# Shaping a nanobody against a Paenibacillus HIT family protein

The target is a HIT family protein from an unclassified Paenibacillus: MKSIYNLINLKEIEMENCEYCNIILEHQKVLIENDHCKYLQLLKPEIEGSGIIIPKEHRETVFDLSEEEWNSTLSLLKEIKVILDRDIKPDGYNVGWNCGSVGGQHVFHAHMHVIPRF

The starting binder is a 126-residue nanobody: EVQLVESGGGLVQAGDSLRLSCTASGRISSSSAIAWFRQAPGKEREFVSVIHLGDGYTDYADSVRGRFSISADSAKNTVYLQMNSLKPEDTAVYYCAVIGPDGFGGPDEPGYYAHWGQGTQVTVSS

Modelled complex:
Amino acid sequence: MKSIYNLINLKEIEMENCEYCNIILEHQKVLIENDHCKYLQLLKPEIEGSGIIIPKEHRETVFDLSEEEWNSTLSLLKEIKVILDRDIKPDGYNVGWNCGSVGGQHVFHAHMHVIPRF
Amino acid sequence: EVQLVESGGGLVQAGDSLRLSCTASGRISSSSAIAWFRQAPGKEREFVSVIHLGDGYTDYADSVRGRFSISADSAKNTVYLQMNSLKPEDTAVYYCAVIGPDGFGGPDEPGYYAHWGQGTQVTVSS
């Protein structure tokens, strides 16, 4: 039988190993943040200007976001669109969330993809 | 840039087993997704199996479920596809693929993956 201490330790280990809780500087940089969210721009993207918006708190999927985190996500998305429209002038975007392994999620810290299209 | 090399293909008889290997050059993220696809002559490339290195999730196409198994050896930077009870309809070029940092969509779709190997031929005679 696992103790409450063991459950707390598993959570802390999960957060320590999360690459969005612990930003890997070789892969991405925090370009902008607000009260509840960060925008990470990929340094070596397959598609120019690709990045993600993440909550600062470790949430598994978009369904776990608070209302404040949702509002912060929208605000940051609007700021990012202005920057990307100015800097790389895409013709459009894919914006969305992969949720759960079957849905294509492979990092279990909620992240909204922001993918410019040309 | 990651490069992928498949090996282990060949000619076998129906009912035989075969193990394919996909070895990556360069670092693969511990949270990456790696898949096998196959393409028979005159057909579209079809999903076979996927493994997520981070959480251990695996999935299989219905046509191979129960006969194929996917696994990974991170020390060798290699993913394996163990193919048992092979059938002539398994004849195809088998490709491995890895998700790029901006992978979006379903893991059973080719567009989800950024980097592809050159393929290894598997031929199953009746």

The site spans a short target helix (S101–G103), strand residues including G96, H113 and I115, and loop residues including E19, E46, N98 and H106. The binder's CDR1 loop meets target E19, CDR2 faces the helix, and CDR3 stretches from target E46 across the strands to target G104.

Every structure and binding outcome here is computed, and none is measured. Each variant is compared with the reference, the best design up to that point. Mutations always belong to the binder, and target residues are labelled as such. Numbering runs sequentially along each chain, without an antibody scheme.

## The CDR1 edge and the CDR3 tip

Problem: Is the R27Y, S29T, G105N variant predicted to be the better binder?

Solution: No, it is predicted to be worse. In the reference, CDR1 residues R27 and S29 only graze target H27 and E19, while G105 in CDR3 hydrogen-bonds through its backbone to target N98. The variant has no reliable pose, so its new contacts are unknown. Glycine allows turns that other residues resist, which makes G105N a plausible but unproven cause.

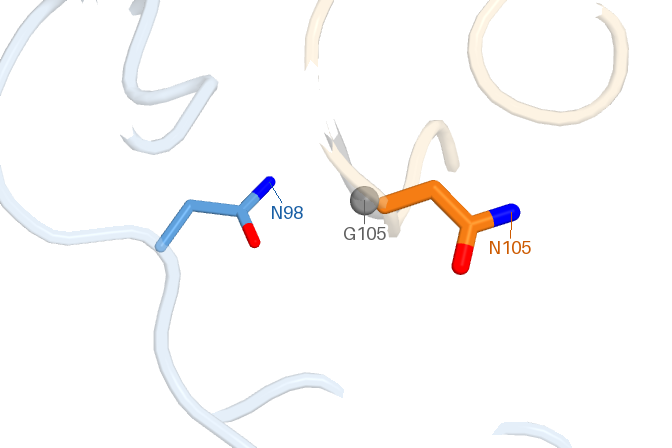
G105N beside target N98, with the old side chain in gray, the new one in orange and target residues in blue. Only one of the repeated predictions is pictured each time, with dashes for its possible hydrogen bonds; the description keeps to bonds found in a majority of the models.

Problem: What is the expected binding outcome of S31Q, S32Q and G105N?

Solution: Probably diminished binding. S31 hydrogen-bonds to target E19, and S32 brushes target H106. Glutamine can also donate hydrogen bonds, but its greater length may not suit these spaces. No convincing pose emerges, and the repeated G105N clouds any verdict on the serines.

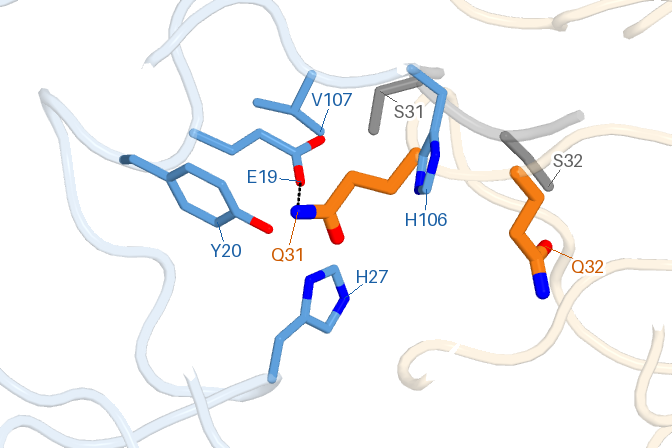
S31Q and S32Q near target E19, H106 and V107.

Problem: Do D55H, D102F and F104Y tend to improve or spoil binding?

Solution: In the prediction they spoil it, leaving the pose uncertain. D55 in CDR2 hydrogen-bonds to target S101. D102 in CDR3 bonds to target S50 and the backbone of target E46 and I47, which phenylalanine's side chain cannot do. F104 rests against target G96, W97, N98, H113 and I115, where an added hydroxyl may lack room.

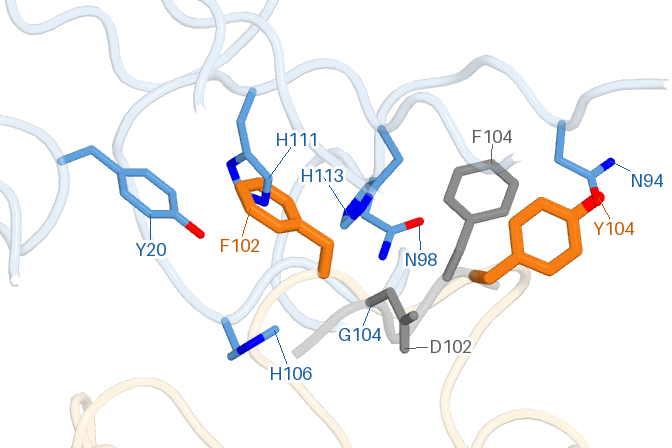
D102F and F104Y laid onto the earlier design's pose, with target N94, N98, H106 and H113.

Problem: Can I order G103H with G105Q without worrying about losing binding?

Solution: No, predicted binding drops. These glycines flank the binder's F104: G103 lightly touches target N98 and H113, and G105 bonds to target N98. The variant cannot be placed confidently, perhaps because side chains here crowd the turn that presents the ring.

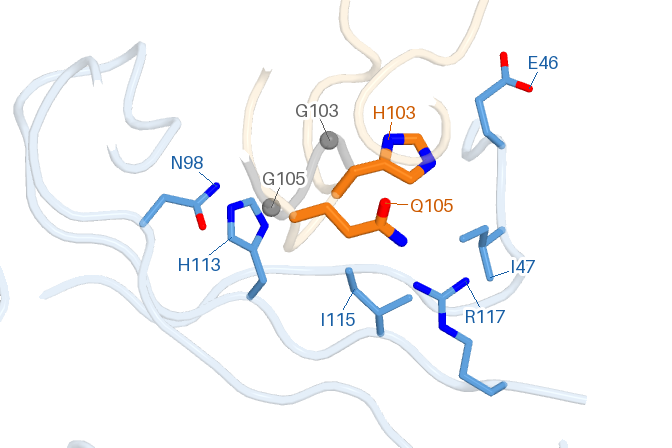
G103H and G105Q with target E46, N98, H113 and I115.

Problem: Do G100E, P101I and G103L leave binding better or worse than the reference?

Solution: Worse, by prediction. G100 has no steady target contact, P101 leans on target L42, and G103 lies near target N98 and H113. Replacing two glycines and a proline changes the shapes CDR3 can adopt, which may be why no dependable pose remains.

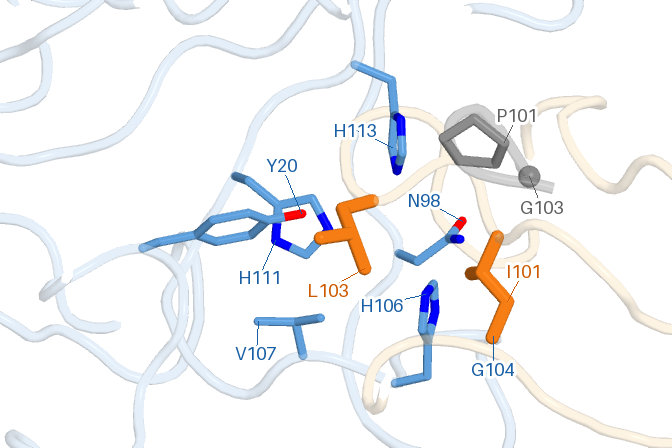
P101I and G103L laid onto the earlier design's pose, with target N98, H106 and H113.

Problem: What happens to affinity when S31P, I99T and G105A are introduced?

Solution: Predicted affinity falls, and the pose is unresolved. Proline lacks the hydroxyl that S31 can offer target E19. Threonine has less nonpolar surface than I99, the CDR3 residue lying against target H106. Alanine may strain the turn at target N98. Any of the three could contribute.

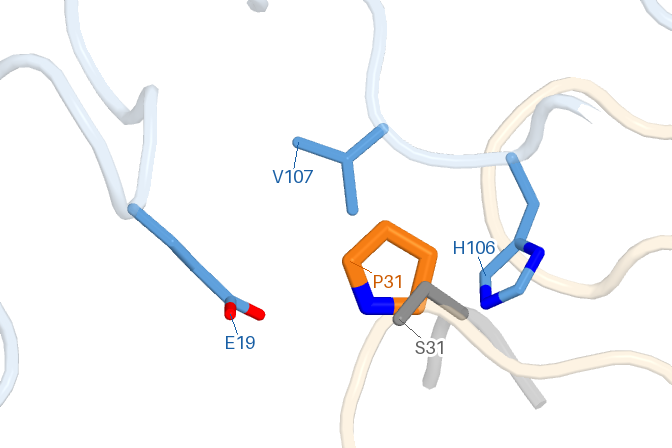
S31P near target E19, H106 and V107.

Problem: Is the variant with S29N and G100Y predicted to bind better?

Solution: No, it is predicted to bind worse and has no trustworthy pose. S29 scarcely reaches target E19, and G100 makes no steady contact, so the contacts do not explain this result. A bulky tyrosine may disturb CDR3 itself.

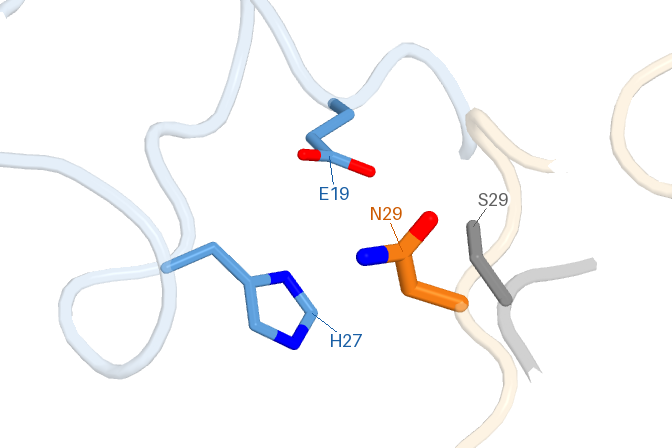
S29N near target E19 and H27.

## CDR2, CDR3 and the short target helix

Problem: What binding outcome is expected from H52F with Y57W?

Solution: Probably improved binding, and this variant becomes the reference. At CDR2 position 52, phenylalanine keeps histidine's packing against target S101 and H106 but gives up a hydrogen bond to the target Q105 backbone. W57 covers target S101 and V102, as tyrosine does, and the binder's P107 now also reaches target V102.

Elsewhere, D55 loses its packing on target F108, D102 its bond to target S50, and F104 its packing on target W97. Tryptophan's broader ring may cover the helix better, but the two mutations are not separated.

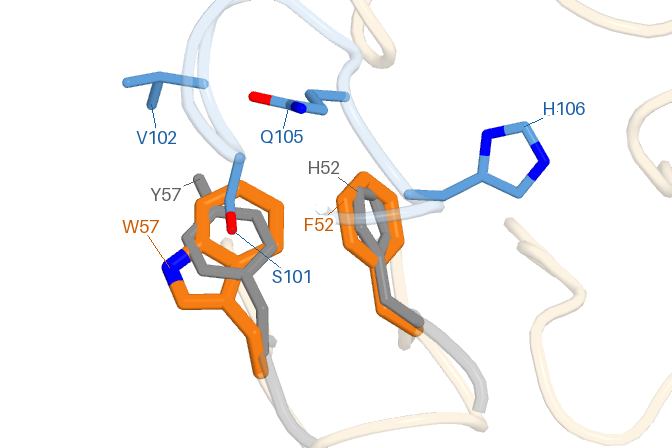
H52F and Y57W against target S101, V102, Q105 and H106.

Problem: Does F52H together with G105Y tend to help or harm binding?

Solution: It is predicted to harm it, and no clear pose forms. F52H restores the starting residue beside target S101 and H106, where histidine already supports a pose in the starting design. Suspicion therefore leans toward G105Y, which puts a large ring in the turn at target N98.

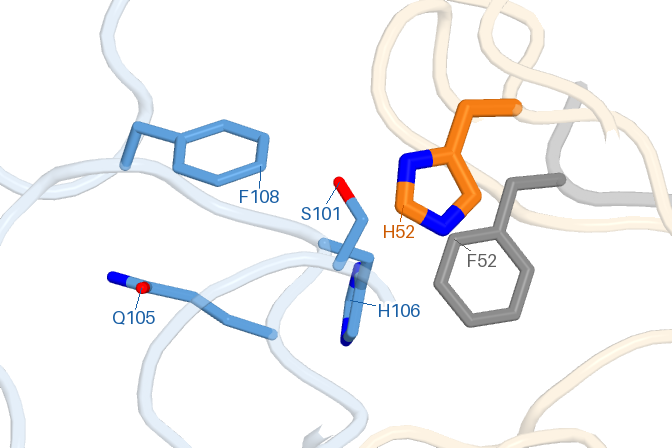
F52H near target S101, Q105, H106 and F108.

Problem: Can I order D59V, P107T and Y112H and expect to keep binding?

Solution: No, predicted binding drops sharply. D59 in CDR2 has no steady contact. In CDR3, P107 sits against target V102 and G104, while Y112 lies over target G104 and hydrogen-bonds to its backbone. Threonine loosens the loop and histidine has a shorter reach, which may explain the lack of a credible pose.

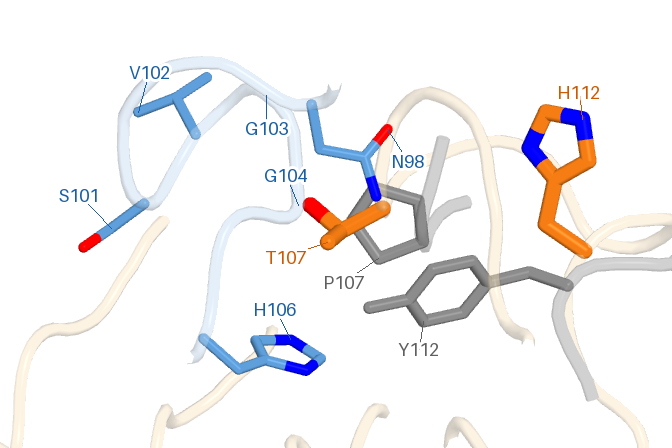
P107T and Y112H around target V102, G103 and G104.

Problem: Do F52Y, F104G and Y112D leave the binder better or worse off?

Solution: Far worse in predicted binding, with no settled pose. F52Y adds a hydroxyl near target S101 and H106. F104G removes the ring covering target G96, H113 and I115, and Y112D replaces the ring over target G104 with a short acid. Losing both rings probably matters more than adding the hydroxyl.

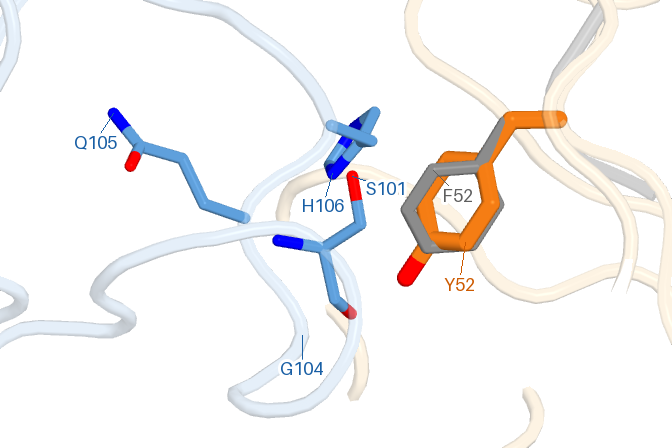
F52Y laid onto the earlier design's pose, with target S101, G104, Q105 and H106.

Problem: How does affinity respond to G105A with P107A?

Solution: Predicted affinity falls steeply. The reference uses G105 to bond to target N98 and P107 to touch target V102 and G104. Although both changes are small, the pose becomes uncertain. Alanine has neither glycine's freedom nor proline's rigidity, so the loop may depend on both properties.

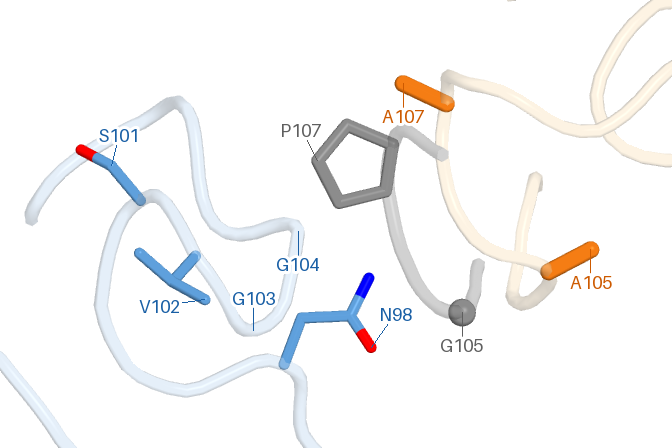
P107A and G105A near target N98, V102 and G104.

## CDR3 along the target's E46 loop and strands

Problem: Is the P101E, D102T, A114G variant predicted to be the better binder?

Solution: Yes, it is predicted to be better and becomes the reference. P101 packs against target L42 and E46, whereas E101 lies along target K44 and makes a backbone hydrogen bond to target E46. T102 gives up aspartate's bonds to the backbone of target E46 and I47. Instead, it bonds to target E46 through both side chain and backbone, bonds through its backbone to target H113, and touches target I115.

G114 largely loses alanine's contact with target E46. The binder's G103 also loses a backbone bond to target H113, and P107 leaves target V102. A neutral hydroxyl plausibly suits the acidic target E46 better than a second acid does, though no mutation here earns the credit alone.

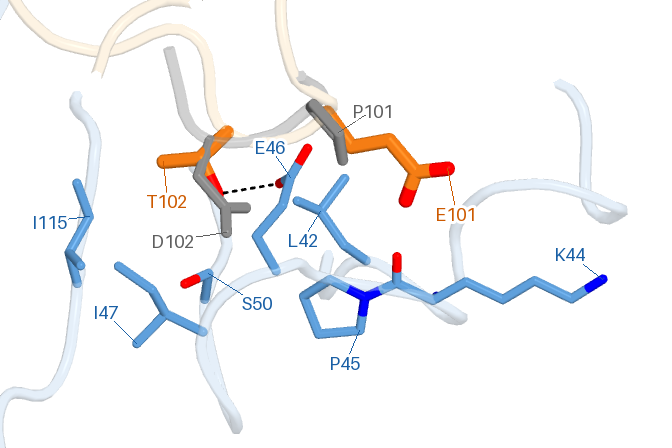
D102T and P101E among target L42, K44, E46, I47 and I115.

Problem: What is the expected outcome of I99Y, F104I and Y112N?

Solution: Probably greatly diminished binding, without a reliable pose. Tyrosine may crowd target H106, which I99 touches, and asparagine is probably too short to replace Y112 at target G104. Isoleucine keeps position 104 nonpolar, but its branched shape may fit target G96, H113 and I115 less well than a flat ring.

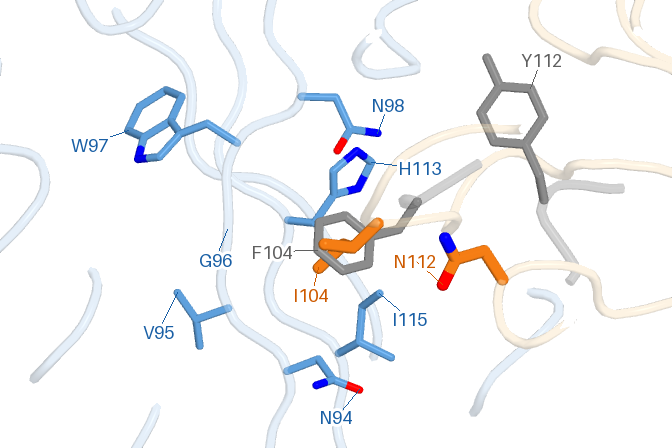
F104I and Y112N, shown with target G96, N98, H113 and I115.

## Around target E19, H106 and the neighboring strands

Problem: Do S29R, F52W and G105P tend to strengthen or weaken binding?

Solution: They are predicted to weaken it greatly, although this variant does hold a pose. R29 turns a glancing contact with target E19 into a salt bridge, P105 keeps the backbone bond to target N98, and F104 gains packing there. However, F52 touches target S101, G104, Q105 and H106 in the reference, while W52 keeps only target S101. Tryptophan may be too large here, and proline may strain CDR3. A new salt bridge does not guarantee a better design.

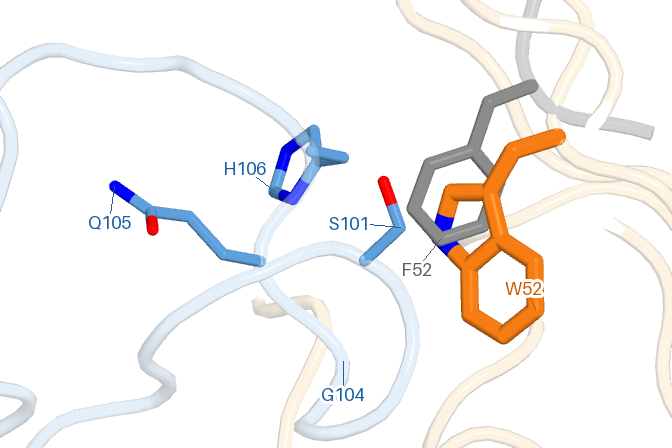
F52W beside target S101, G104, Q105 and H106.

Problem: Can I order S31G, W57M and Y112F without putting binding at risk?

Solution: No, a large drop is predicted, and the pose is in doubt. S31G and Y112F each remove a hydroxyl, presumably costing the hydrogen bonds to target E19 and the target G104 backbone. W57M replaces the broad ring over target S101 and V102 with a flexible chain. These losses may add up.

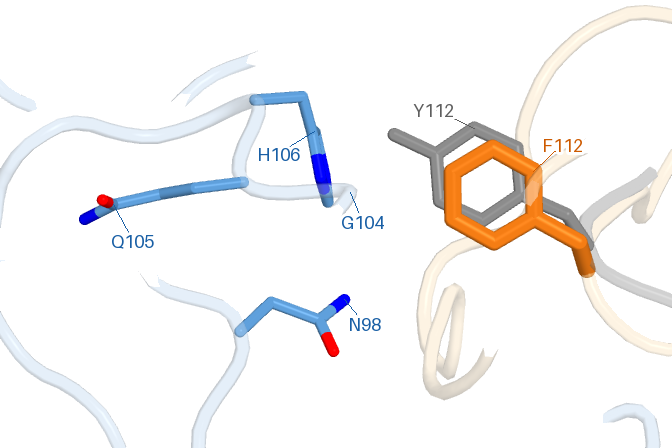
Y112F near target N98, G104, Q105 and H106.

Problem: Do A33P, F52H and D55N leave binding better or worse than the reference?

Solution: Better, by prediction, and all three are carried forward. In CDR1, A33 has no steady contact, but P33 packs against target H106. H52 gives up phenylalanine's packing on target S101, G104 and Q105, keeps target H106, hydrogen-bonds to that residue's backbone and reaches target F108. N55 only skims target F108, where aspartate skims both target S101 and F108.

Enclosing target H106 may explain the gain. F52H also appears in the losing G105Y variant, which shows why a combined result cannot condemn each of its mutations.

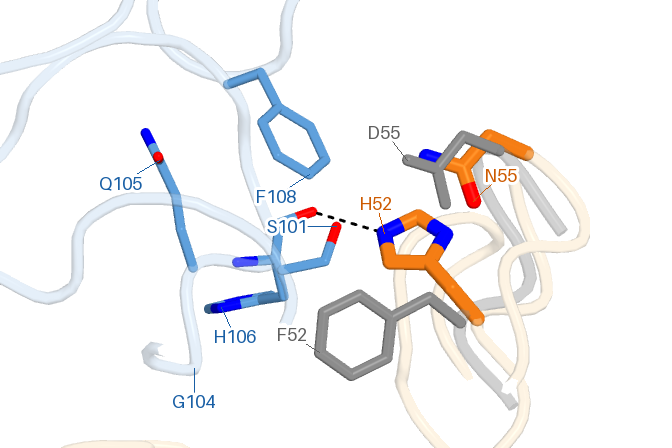
F52H and D55N near target S101, H106 and F108.

Problem: What happens to affinity with W57Q, F104H and G106L?

Solution: Predicted affinity plunges, and no confident placement is found. Glutamine removes the ring over target S101 and V102. Histidine brings polarity to the patch formed by target G96, H113 and I115. Leucine adds bulk where the binder's G106 just brushes target G103 and G104. Each could impair the fit.

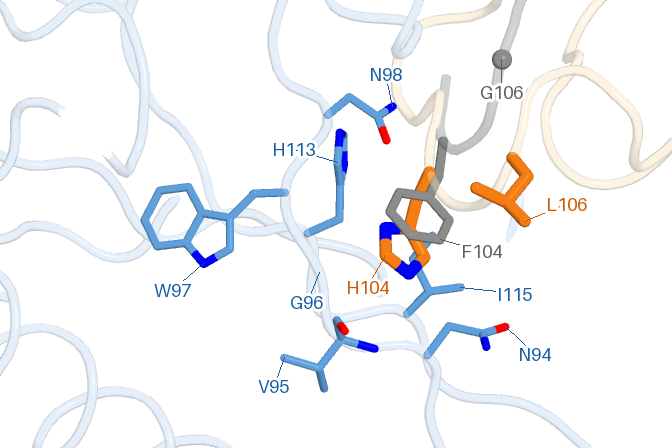
W57Q's companion mutations F104H and G106L, with target G96, N98, H113 and I115.

## What the predictions favor

The best design carries A33P, D55N, Y57W, P101E, D102T and A114G, with the original H52 restored. It is predicted to bind far better than the start, with a moderately confident interface.

Its sequence is: EVQLVESGGGLVQAGDSLRLSCTASGRISSSSPIAWFRQAPGKEREFVSVIHLGNGWTDYADSVRGRFSISADSAKNTVYLQMNSLKPEDTAVYYCAVIGETGFGGPDEPGYYGHWGQGTQVTVSS

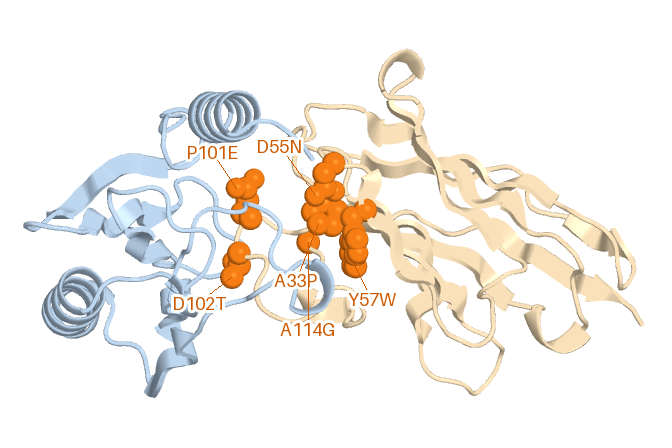
The whole final complex, with the target in pale blue, the binder in pale orange and side chains that differ from the start as orange spheres.

The predictions favor a flat, nonpolar F104 against target G96, H113 and I115, flanked by glycines whose backbones bond to target N98. They favor a small neutral hydroxyl, T102, beside target E46, with E101 along target K44. The short target helix and adjoining G104 suit rings: W57, P107 and Y112, the last also supplying a hydrogen bond. Target H106 suits compact packing from P33 and I99 plus a medium-sized ring at binder position 52, either histidine or phenylalanine. Binder serines 29 and 31 supply hydrogen bonds to target E19.

The predictions argue against replacing the CDR3 glycines at 100, 103, 105 and 106, substituting F104, P107 or Y112, enlarging position 52 beyond phenylalanine, or removing the ring at 57. Every variant doing so fares worse, but each carries several mutations, so these cautions remain inferences.